Scientist: The target is the RNA polymerase alpha subunit C-terminal domain-containing protein from Pedobacter.
Target sequence: MRKITYNEYLEALEKVNIFHRQVQRELAEAGVSVKKYENNTADGNLISLLQKRGSKRMLYAITSFLQSESIYNKIPFLSIEEVSIAFFVGKYTLNQLKSIRNLGPSSLLLLNKILLDAGYGLSLK
Starting nanobody, numbered straight along the chain: EVQLVESGGGLVQAGGSLRLSCAASGFTVGRYDMYWYRQAPGKEREWVAAITSGGKTYYADSVKGRFTISRDNSKNTVYLQMNSLKPEDTAVYYCNVILHERYEPAKNYWGQGTQVTVSS

Modelled complex:
């Protein structure tokens, strides 16, 4: 049985993200499900979304990572609860997120799915 | 096409002031959060200040009380007023925006930077 590498998996995941965003755009242009994706996350911040849709393990890993980024002035937030989804998706790539302590492949896949369902697609690089 | 062009850097004595400008094109400044970062030689790029689309401002502890971020939507420009400058403020200052339109990929844009040098 042919094995694929983690990097090959992430390359495929990026293509999935692109395709799903294309479908979401086409549905919105046709007037289908537009409100479902529009401001459906009440405050538009990352932590609220992950609390609703994620696992405790993923939330802890992402929270710990963002706290470290804040301490080292990598992000402009005094409180990680203020990190917007758009900021997170634009700042971090799949390649960077795969290296987060305690964020394994299944957690990264879940994170990617949650973001994609909210209308955001992570990039590979 | 999206561009960010910083200006206003230069050489200034400690205690002095400078105003940096970030002229944006290809998007509307007031619709997005805008950021200033800086990078001193041999150091990692660090966040300095932010202004949200709603107008709320945030500052790194090292510049709080001395720097003020603002914007002028009619000129599509973001500013960083830097007062009481110190030699440790010496760095290349970068303007930054992350653009996310519904159903489009988020794109992270940087300007080319403007040098600020504070002499003792």
């Amino acid at each position: 049985m042919r094995k694929i590498t983690y990097n090959e998996y992430l390359e495929a995941l990026e293509k999935v993200n692109i395709f799903h965003r294309q479908v979401q755009r086409e549905l919105a242009e046709a007037g289908v499900s537009v409100k479902k994706y529009e401001n459906n996350t009440a405050d538009g911040n990352l932590i609220s979304l992950l609390q609703k849709r994620g696992s405790k393990r993923m939330l802890y890993a992402i929270t710990s990572f963002l706290q470290s980024e804040s301490i080292y002035n990598k992000i402009p937030f005094l409180s990680i609860e203020e990190v917007s989804i758009a900021f997170f998706v634009g700042k971090y790539t799949l390649n960077q997120l795969k290296s987060i302590r305690n964020l394994g492949p299944s957690s990264l896949l879940l994170l990617n799915k949650i973001l994609l369902d909210a209308g955001y697609g992570l990039s590979l690089k | 096409e999206v561009q960010l062009v910083e200006s206003g850097g230069g050489l200034v004595q400690a205690g002095g002031s400078l105003r940096l400008s970030c002229a944006a094109s290809g998007f509307t400044v007031g619709r997005y959060d805008m950021y200033w970062y800086r990078q001193a030689p041999g150091k990692e790029r660090e966040w300095v200040a932010a202004i949200t689309s709603g107008g709320k401002t945030y500052y790194a502890d090292s510049v709080k009380g001395r720097f003020t971020i603002s914007r002028d939507n009619s000129k599509n420009t973001v500013y960083l007023q830097m007062n009481s400058l110190k030699p440790e403020d010496t760095a290349v200052y970068y303007c930054n925006v992350i653009l996310h339109e519904r159903y489009e990929p988020a794109k992270n844009y940087w300007g080319q930077g403007t040098q600020v040098t504070v002499s003792s």
Every structure and every effect on binding discussed here is computed; none has been measured.

Scientist: The first round starts in CDR3, with Ile98Leu/Tyr103Asp. Does this pair weaken binding?

Colleague: Yes, by a large margin, according to the predictions. In the starting design, Ile98 lies against the target's Phe87, Gly90 and Lys91, while Tyr103 covers Gln24, Arg25 and Ala28. The model can't place the double variant reliably, so its new contacts are unreadable. Asp103 gives up a large aromatic ring for a small charged group, which may be part of the problem, but the pair can't be separated. The starting design stays the incumbent.

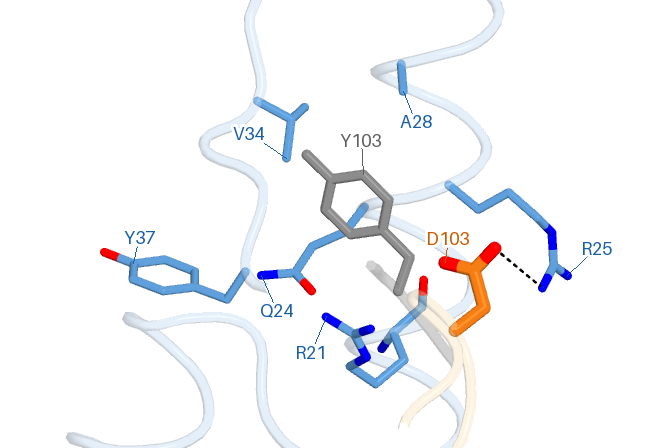
Close-up of Tyr103Asp, with the old side chain gray, the new one orange and target residues including Gln24, Arg25 and Ala28 blue. Each close-up shows one of several predicted models, with close polar atoms joined by dashes; the text goes by what most predictions agree on, which may be fewer bonds.

Scientist: Next is Tyr103Trp alone. Does it weaken the interaction between the binder and the target?

Colleague: No, the predicted interaction is essentially unaffected. Trp103 still rests on the target's Gln24 and Arg25, and trades Ala28 for Val34. Tryptophan is also large and aromatic, which probably explains why it can stand in for tyrosine. A tie doesn't displace the incumbent, so Tyr103 stays.

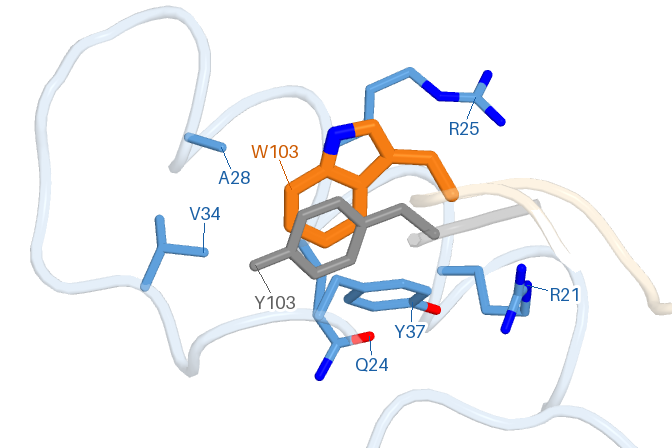
Close-up of Tyr103Trp beside target residues Gln24, Arg25, Ala28 and Val34.

Scientist: Now Ile98Val/Tyr103Trp, again on the starting design. Helps, hurts, or neutral?

Colleague: Hurts, and badly, by prediction. The model has no trustworthy placement for either new side chain. Since Tyr103Trp alone comes out level, suspicion falls on Ile98Val, or on the combination. Valine is slightly smaller than isoleucine, so it may fill the space by Phe87, Gly90 and Lys91 less well. That is an inference, as Ile98Val isn't tested alone. The incumbent is unchanged.

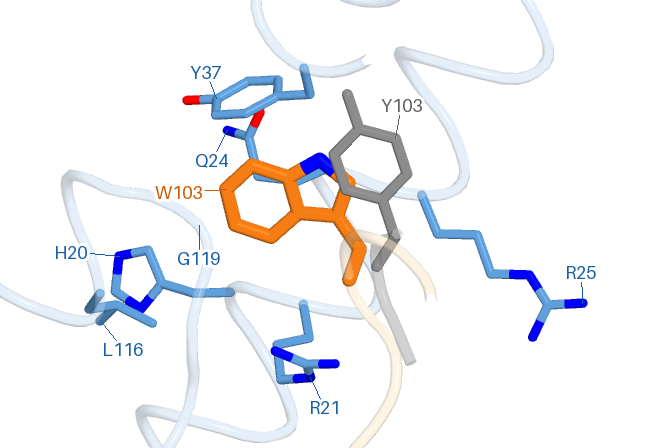
Close-up of Tyr103Trp from the double variant, with target residues including Gln24, Arg25, Leu116 and Gly119.

Scientist: Staying in CDR3, the next substitution is Arg102Pro. Does it push the affinity of the binder up or down?

Colleague: Neither direction, the predictions suggest. Arg102 lies against the target's Glu38 in the incumbent; Pro102 has no lasting contact, and the modelled pose shifts. Perhaps the arginine contributes little in this arrangement, so little is lost with it. The incumbent keeps Arg102.

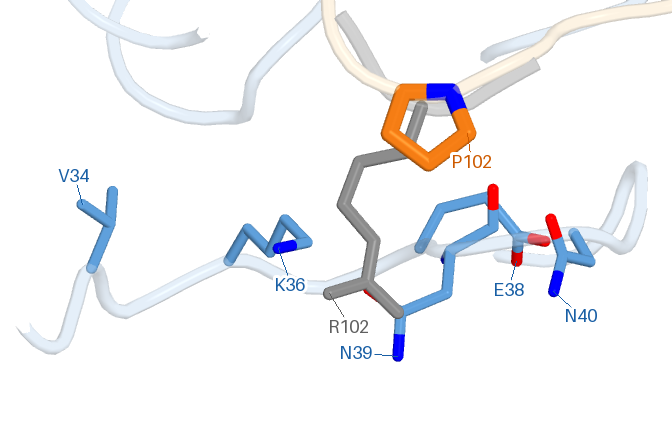
Close-up of Arg102Pro near target residues Val34, Lys36, Glu38, Asn39 and Asn40.

Scientist: Back to position 103, this time with Tyr103Gly. Better, worse, or tie?

Colleague: Worse, as predicted. Glycine has no side chain to cover Gln24, Arg25 and Ala28 as the tyrosine does, and that loss of bulk is the likely reason. The variant's pose is too uncertain to show what replaces those contacts. The starting design remains the incumbent.

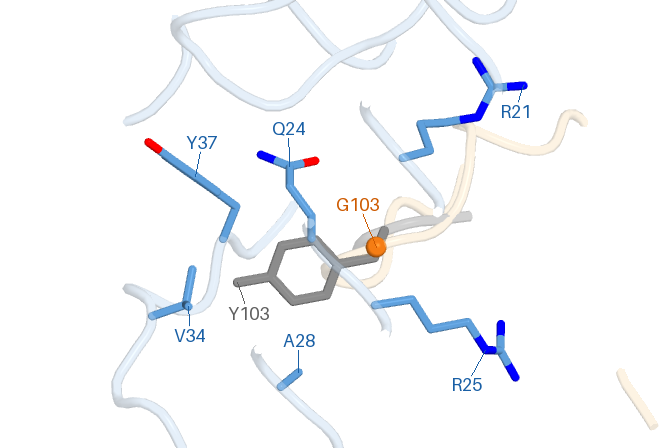
Close-up of Tyr103Gly with target residues including Gln24, Arg25 and Ala28.

Scientist: The next round joins two neighbours, Arg102Lys/Tyr103Glu. Could the pair boost the avidity of the binder for the target?

Colleague: No, it is predicted to make binding worse. In the incumbent, Arg102 sits against Glu38 and Tyr103 on Gln24, Arg25 and Ala28; the double variant has no dependable pose to show what becomes of those contacts. Lysine keeps arginine's positive charge, whereas glutamate has no aromatic ring, so the change at 103 looks the likelier cause. The round doesn't isolate it, though. The incumbent stands.

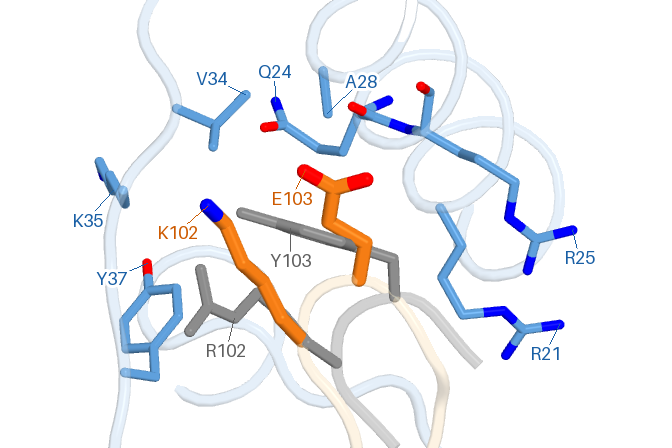
Close-up of Arg102Lys/Tyr103Glu with target residues including Gln24, Arg25, Lys35 and Tyr37.

Scientist: Now His100Phe/Asn108Glu, both in CDR3. Does this pair weaken binding?

Colleague: No, it is predicted to strengthen it. Phe100 keeps the histidine's contacts with the target's Ala86 and Tyr120. Asn108 has only a marginal contact with Gly90 and Lys91, whereas Glu108 forms a salt bridge with Lys91. The binder's own Tyr37, in the framework, also gains a hydrogen bond to Lys91. Opposite charges meeting at Lys91 are a plausible reason for the gain, but the two substitutions arrive together and neither can claim it. Both carry forward into the new incumbent.

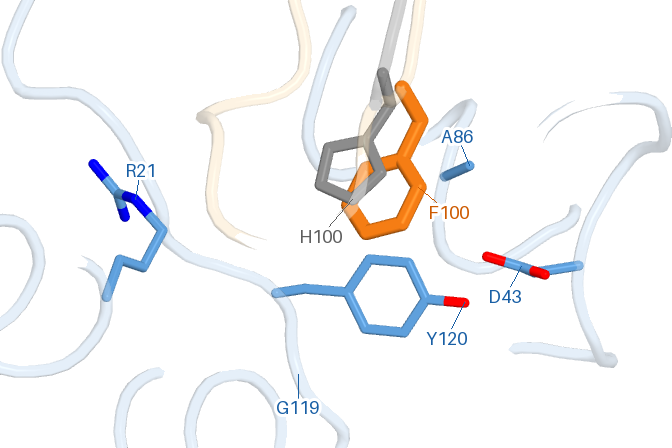
Close-up of His100Phe beside target residues Arg21, Asp43, Ala86, Gly119 and Tyr120.

Scientist: On that incumbent, the next pair is Glu101Arg/Ala106Gly. Does it weaken the interaction between the binder and the target?

Colleague: No, the interaction is essentially unaffected in the predictions. Glu101 has only a glancing contact with Asn39, and Arg101 ends up near the target's Arg25, a like charge. Ala106 sits against Val89, a contact that glycine mostly loses. The backbone of Tyr103 also gives up a hydrogen bond to Arg25. These changes look unfavorable, so the contacts don't explain the tie. Neither substitution is kept.

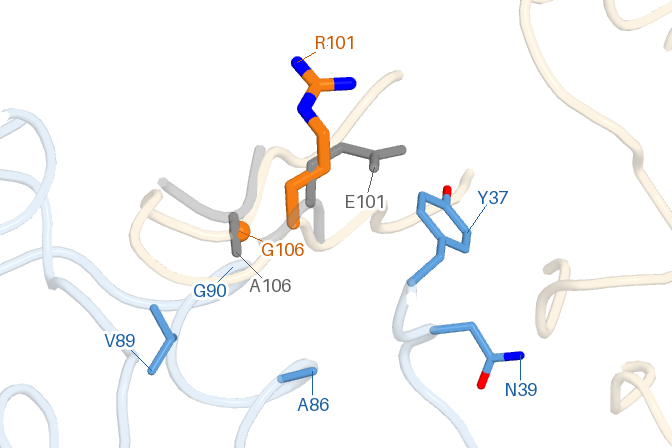
Close-up of Glu101Arg/Ala106Gly near target residues Tyr37, Asn39, Ala86, Val89 and Gly90.

Scientist: Over to CDR2, with Tyr58Lys. Helps, hurts, or neutral?

Colleague: Helps, and the predicted gain is large. Tyr58 has no steady contact with the target. Lys58 forms a salt bridge with the target's Glu82, and its side chain hydrogen-bonds to the backbone of Pro76. Trp47 in the framework also reaches Leu78, while the binder's Tyr37 loses its hydrogen bond to Lys91. The likely reason is charge: a lysine here can pair with an acidic residue that tyrosine leaves unanswered. Tyr58Lys joins His100Phe/Asn108Glu in the incumbent.

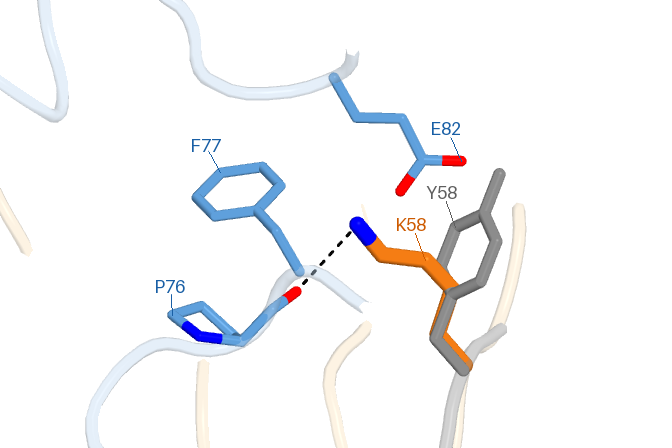
Close-up of Tyr58Lys with target residues Pro76, Phe77 and Glu82.

Scientist: Position 100 is now phenylalanine, and the next substitution is Phe100Ser. Does it push affinity up or down?

Colleague: Up, by prediction. Phe100 lies on Ala86 and Tyr120. Ser100 keeps Ala86, lets Tyr120 go, and adds a side-chain hydrogen bond to the backbone of Ala86. Meanwhile Arg102 settles against Gly119 and Tyr120, and its side chain hydrogen-bonds to the backbone of Ala118. A small polar residue may suit this spot by bonding to the target while leaving room for Arg102. The incumbent now carries Tyr58Lys, Asn108Glu and serine at 100.

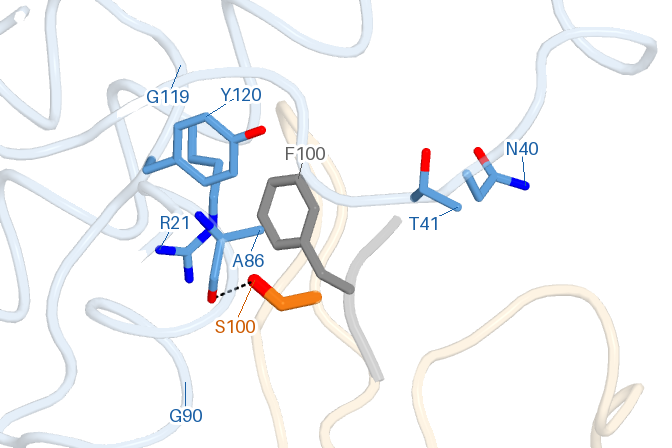
Close-up of Phe100Ser with target residues including Ala86, Gly90, Gly119 and Tyr120.

Scientist: Next comes CDR1, with Tyr32His. Better, worse, or tie?

Colleague: Worse, and by a wide margin in the predictions. Tyr32 has no steady contact with the target, whereas His32 lies against the target's Tyr37. Elsewhere, Arg102 loses its contact with Gly119. One contact gained and one lost don't account for so large a drop, so the cause stays open. The incumbent keeps Tyr32.

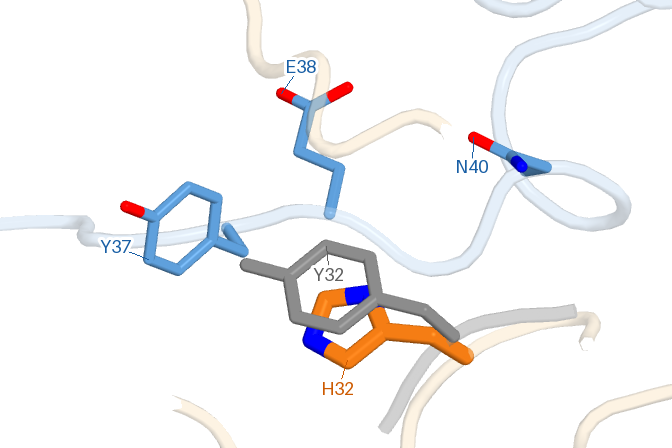
Close-up of Tyr32His near target residues Tyr37, Glu38 and Asn40.

Scientist: Arg102Pro returns, now on the current incumbent. Could it boost the avidity of the binder for the target?

Colleague: No, the predictions point to weaker binding. Here Arg102 has a salt bridge with the target's Asp43, the hydrogen bond to the Ala118 backbone, and contacts with Gly119 and Tyr120. Pro102 replaces all of that with a contact on the target's Tyr37. Proline has no charge to offer Asp43, which probably matters. On the starting design, where Arg102 only met Glu38, the same substitution came out level. Arg102 stays in the incumbent.

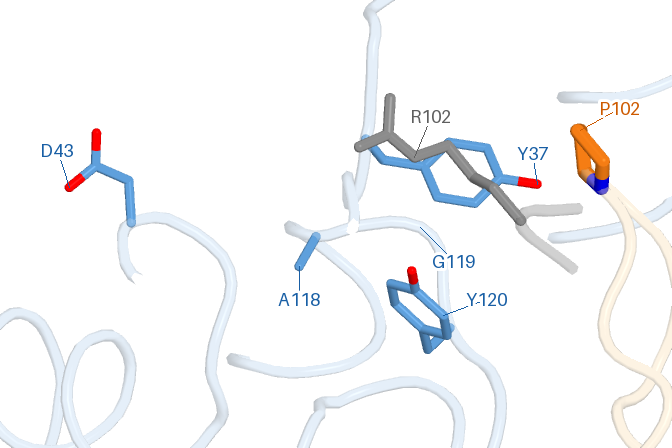
Close-up of Arg102Pro with target residues Tyr37, Asp43, Ala118, Gly119 and Tyr120.

Scientist: Back in CDR2, the substitution is Ala50Leu. Does it weaken binding?

Colleague: Yes, it is predicted to. Yet the contacts seem to improve: Ala50 only grazes Pro76, Leu50 sits firmly against it, and the binder's Tyr37 regains its hydrogen bond to Lys91. Nothing in the contacts explains the loss. Leucine's extra bulk may carry a cost that they don't show. Ala50 is retained.

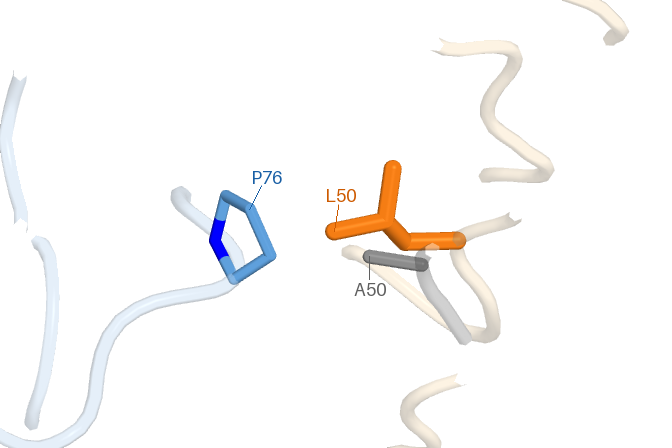
Close-up of Ala50Leu beside target residue Pro76.

Scientist: Tyr103Gly also gets another round, on the current incumbent. Does it weaken the interaction between the binder and the target?

Colleague: Yes, the predictions say it weakens the interaction, as they did on the starting design. Tyr103 now covers Gln24, Arg25, Ala28 and Gly119, and shares a backbone-to-backbone hydrogen bond with Gly119. Gly103 has only a faint contact with Arg21. Pro105 moves onto Arg21, but Ser100 loses its hydrogen bond to Ala86 and Arg102 its contact with Tyr120. The missing side chain is again the likely reason. The incumbent holds.

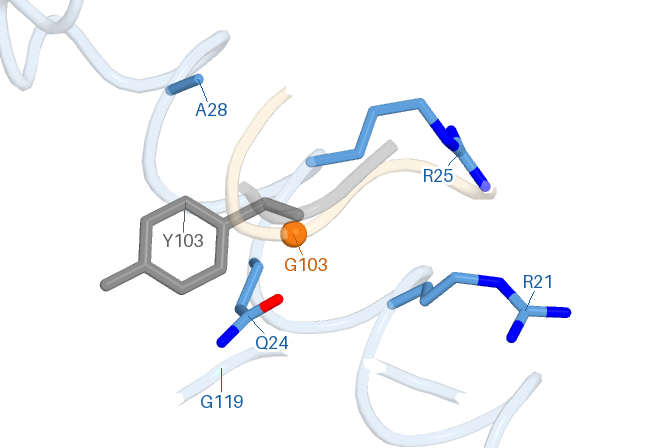
Close-up of Tyr103Gly with target residues Arg21, Gln24, Arg25, Ala28 and Gly119.

Scientist: And Tyr103Val, which does have a side chain? Helps, hurts, or neutral?

Colleague: Hurts, by prediction. Val103 keeps only Gln24 from the tyrosine's contacts. Pro105 again finds Arg21, but Ser100 loses both its hydrogen bond and its contact at Ala86, and Arg102 loses its hydrogen bond to the Ala118 backbone. Valine is greasy but small and not aromatic, so it probably can't span the same surface. Tyr103 remains.

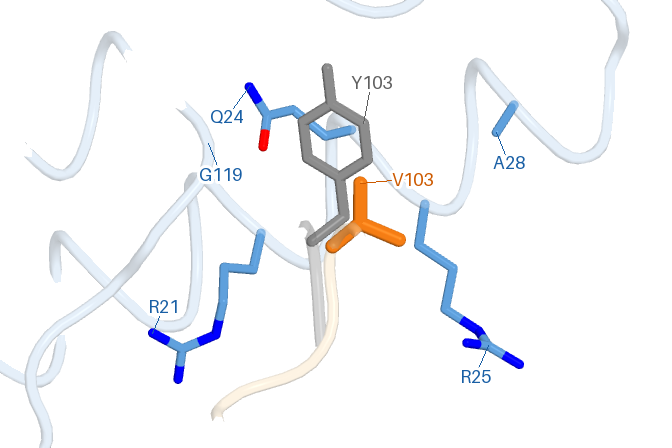
Close-up of Tyr103Val with target residues Arg21, Gln24, Arg25, Ala28 and Gly119.

Scientist: Then Ser100Leu. Does it push affinity up or down?

Colleague: Down, and far down, in the predictions. Leu100 touches Ala86 and Tyr120 but can't make the serine's hydrogen bond to the Ala86 backbone. Arg102 loses Gly119 and Tyr120, and Tyr103 loses its backbone bond with Gly119. A bulky nonpolar side chain probably costs both the polar contact and the room its neighbours use. The incumbent keeps Ser100.

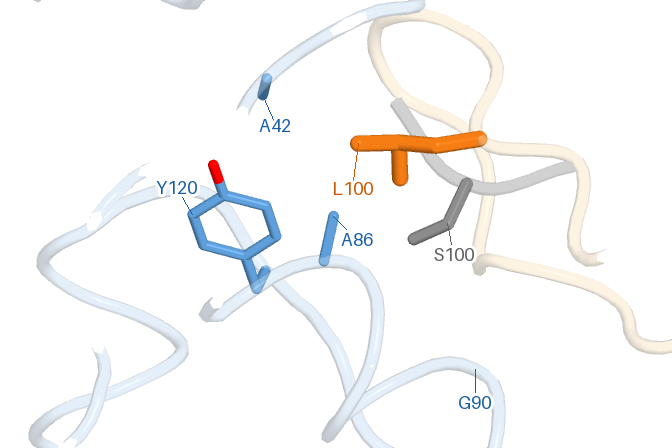
Close-up of Ser100Leu with target residues Ala42, Ala86, Gly90 and Tyr120.

Scientist: Which design finishes as the overall best?

Colleague: The one carrying Tyr58Lys, His100Ser and Asn108Glu, predicted to bind far better than the starting design.
Final sequence: EVQLVESGGGLVQAGGSLRLSCAASGFTVGRYDMYWYRQAPGKEREWVAAITSGGKTKYADSVKGRFTISRDNSKNTVYLQMNSLKPEDTAVYYCNVILSERYEPAKEYWGQGTQVTVSS

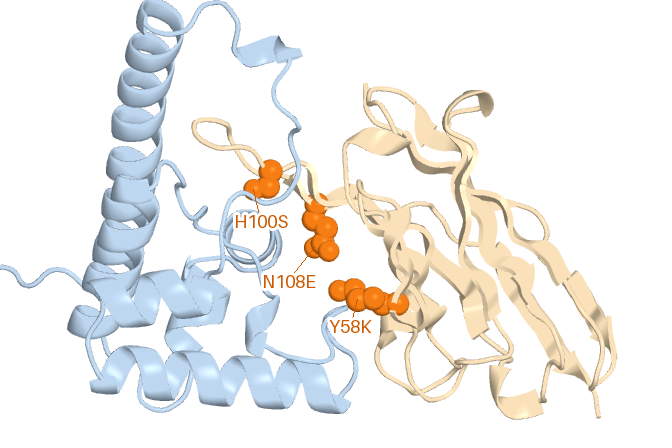
The whole final complex, with the target pale blue, the binder pale orange and the side chains that differ from the start shown as orange spheres.

Scientist: So what does this target want from a binder?

Colleague: The predictions favor a large aromatic residue at 103, over Gln24, Arg25 and Ala28. Tryptophan matches tyrosine on the starting design, while glycine and valine fall short; aspartate and glutamate also do, though only in pairs. At 58, they favor lysine, which answers Glu82. At 100, small and polar serine beats phenylalanine and leucine, bonding to the Ala86 backbone. Arginine at 102 appears to pay off once it reaches Asp43 and Ala118.

Glutamate at 108 fits Lys91, but it arrives with Phe100, so its own share is unknown. Isoleucine at 98 is best left alone, with the doubt that its replacements are only tried in pairs. Histidine at 32 and leucine at 50 are to be avoided, although the contacts don't say why. Glu104 with Arg25 and Glu44 with Lys74 are modelled salt bridges that no round tests, so keeping them is the cautious choice. The broader lesson is to match the target's charges, keep the aromatic at 103, and not trust an added contact by itself: Leu50 gains one and is still predicted to bind worse.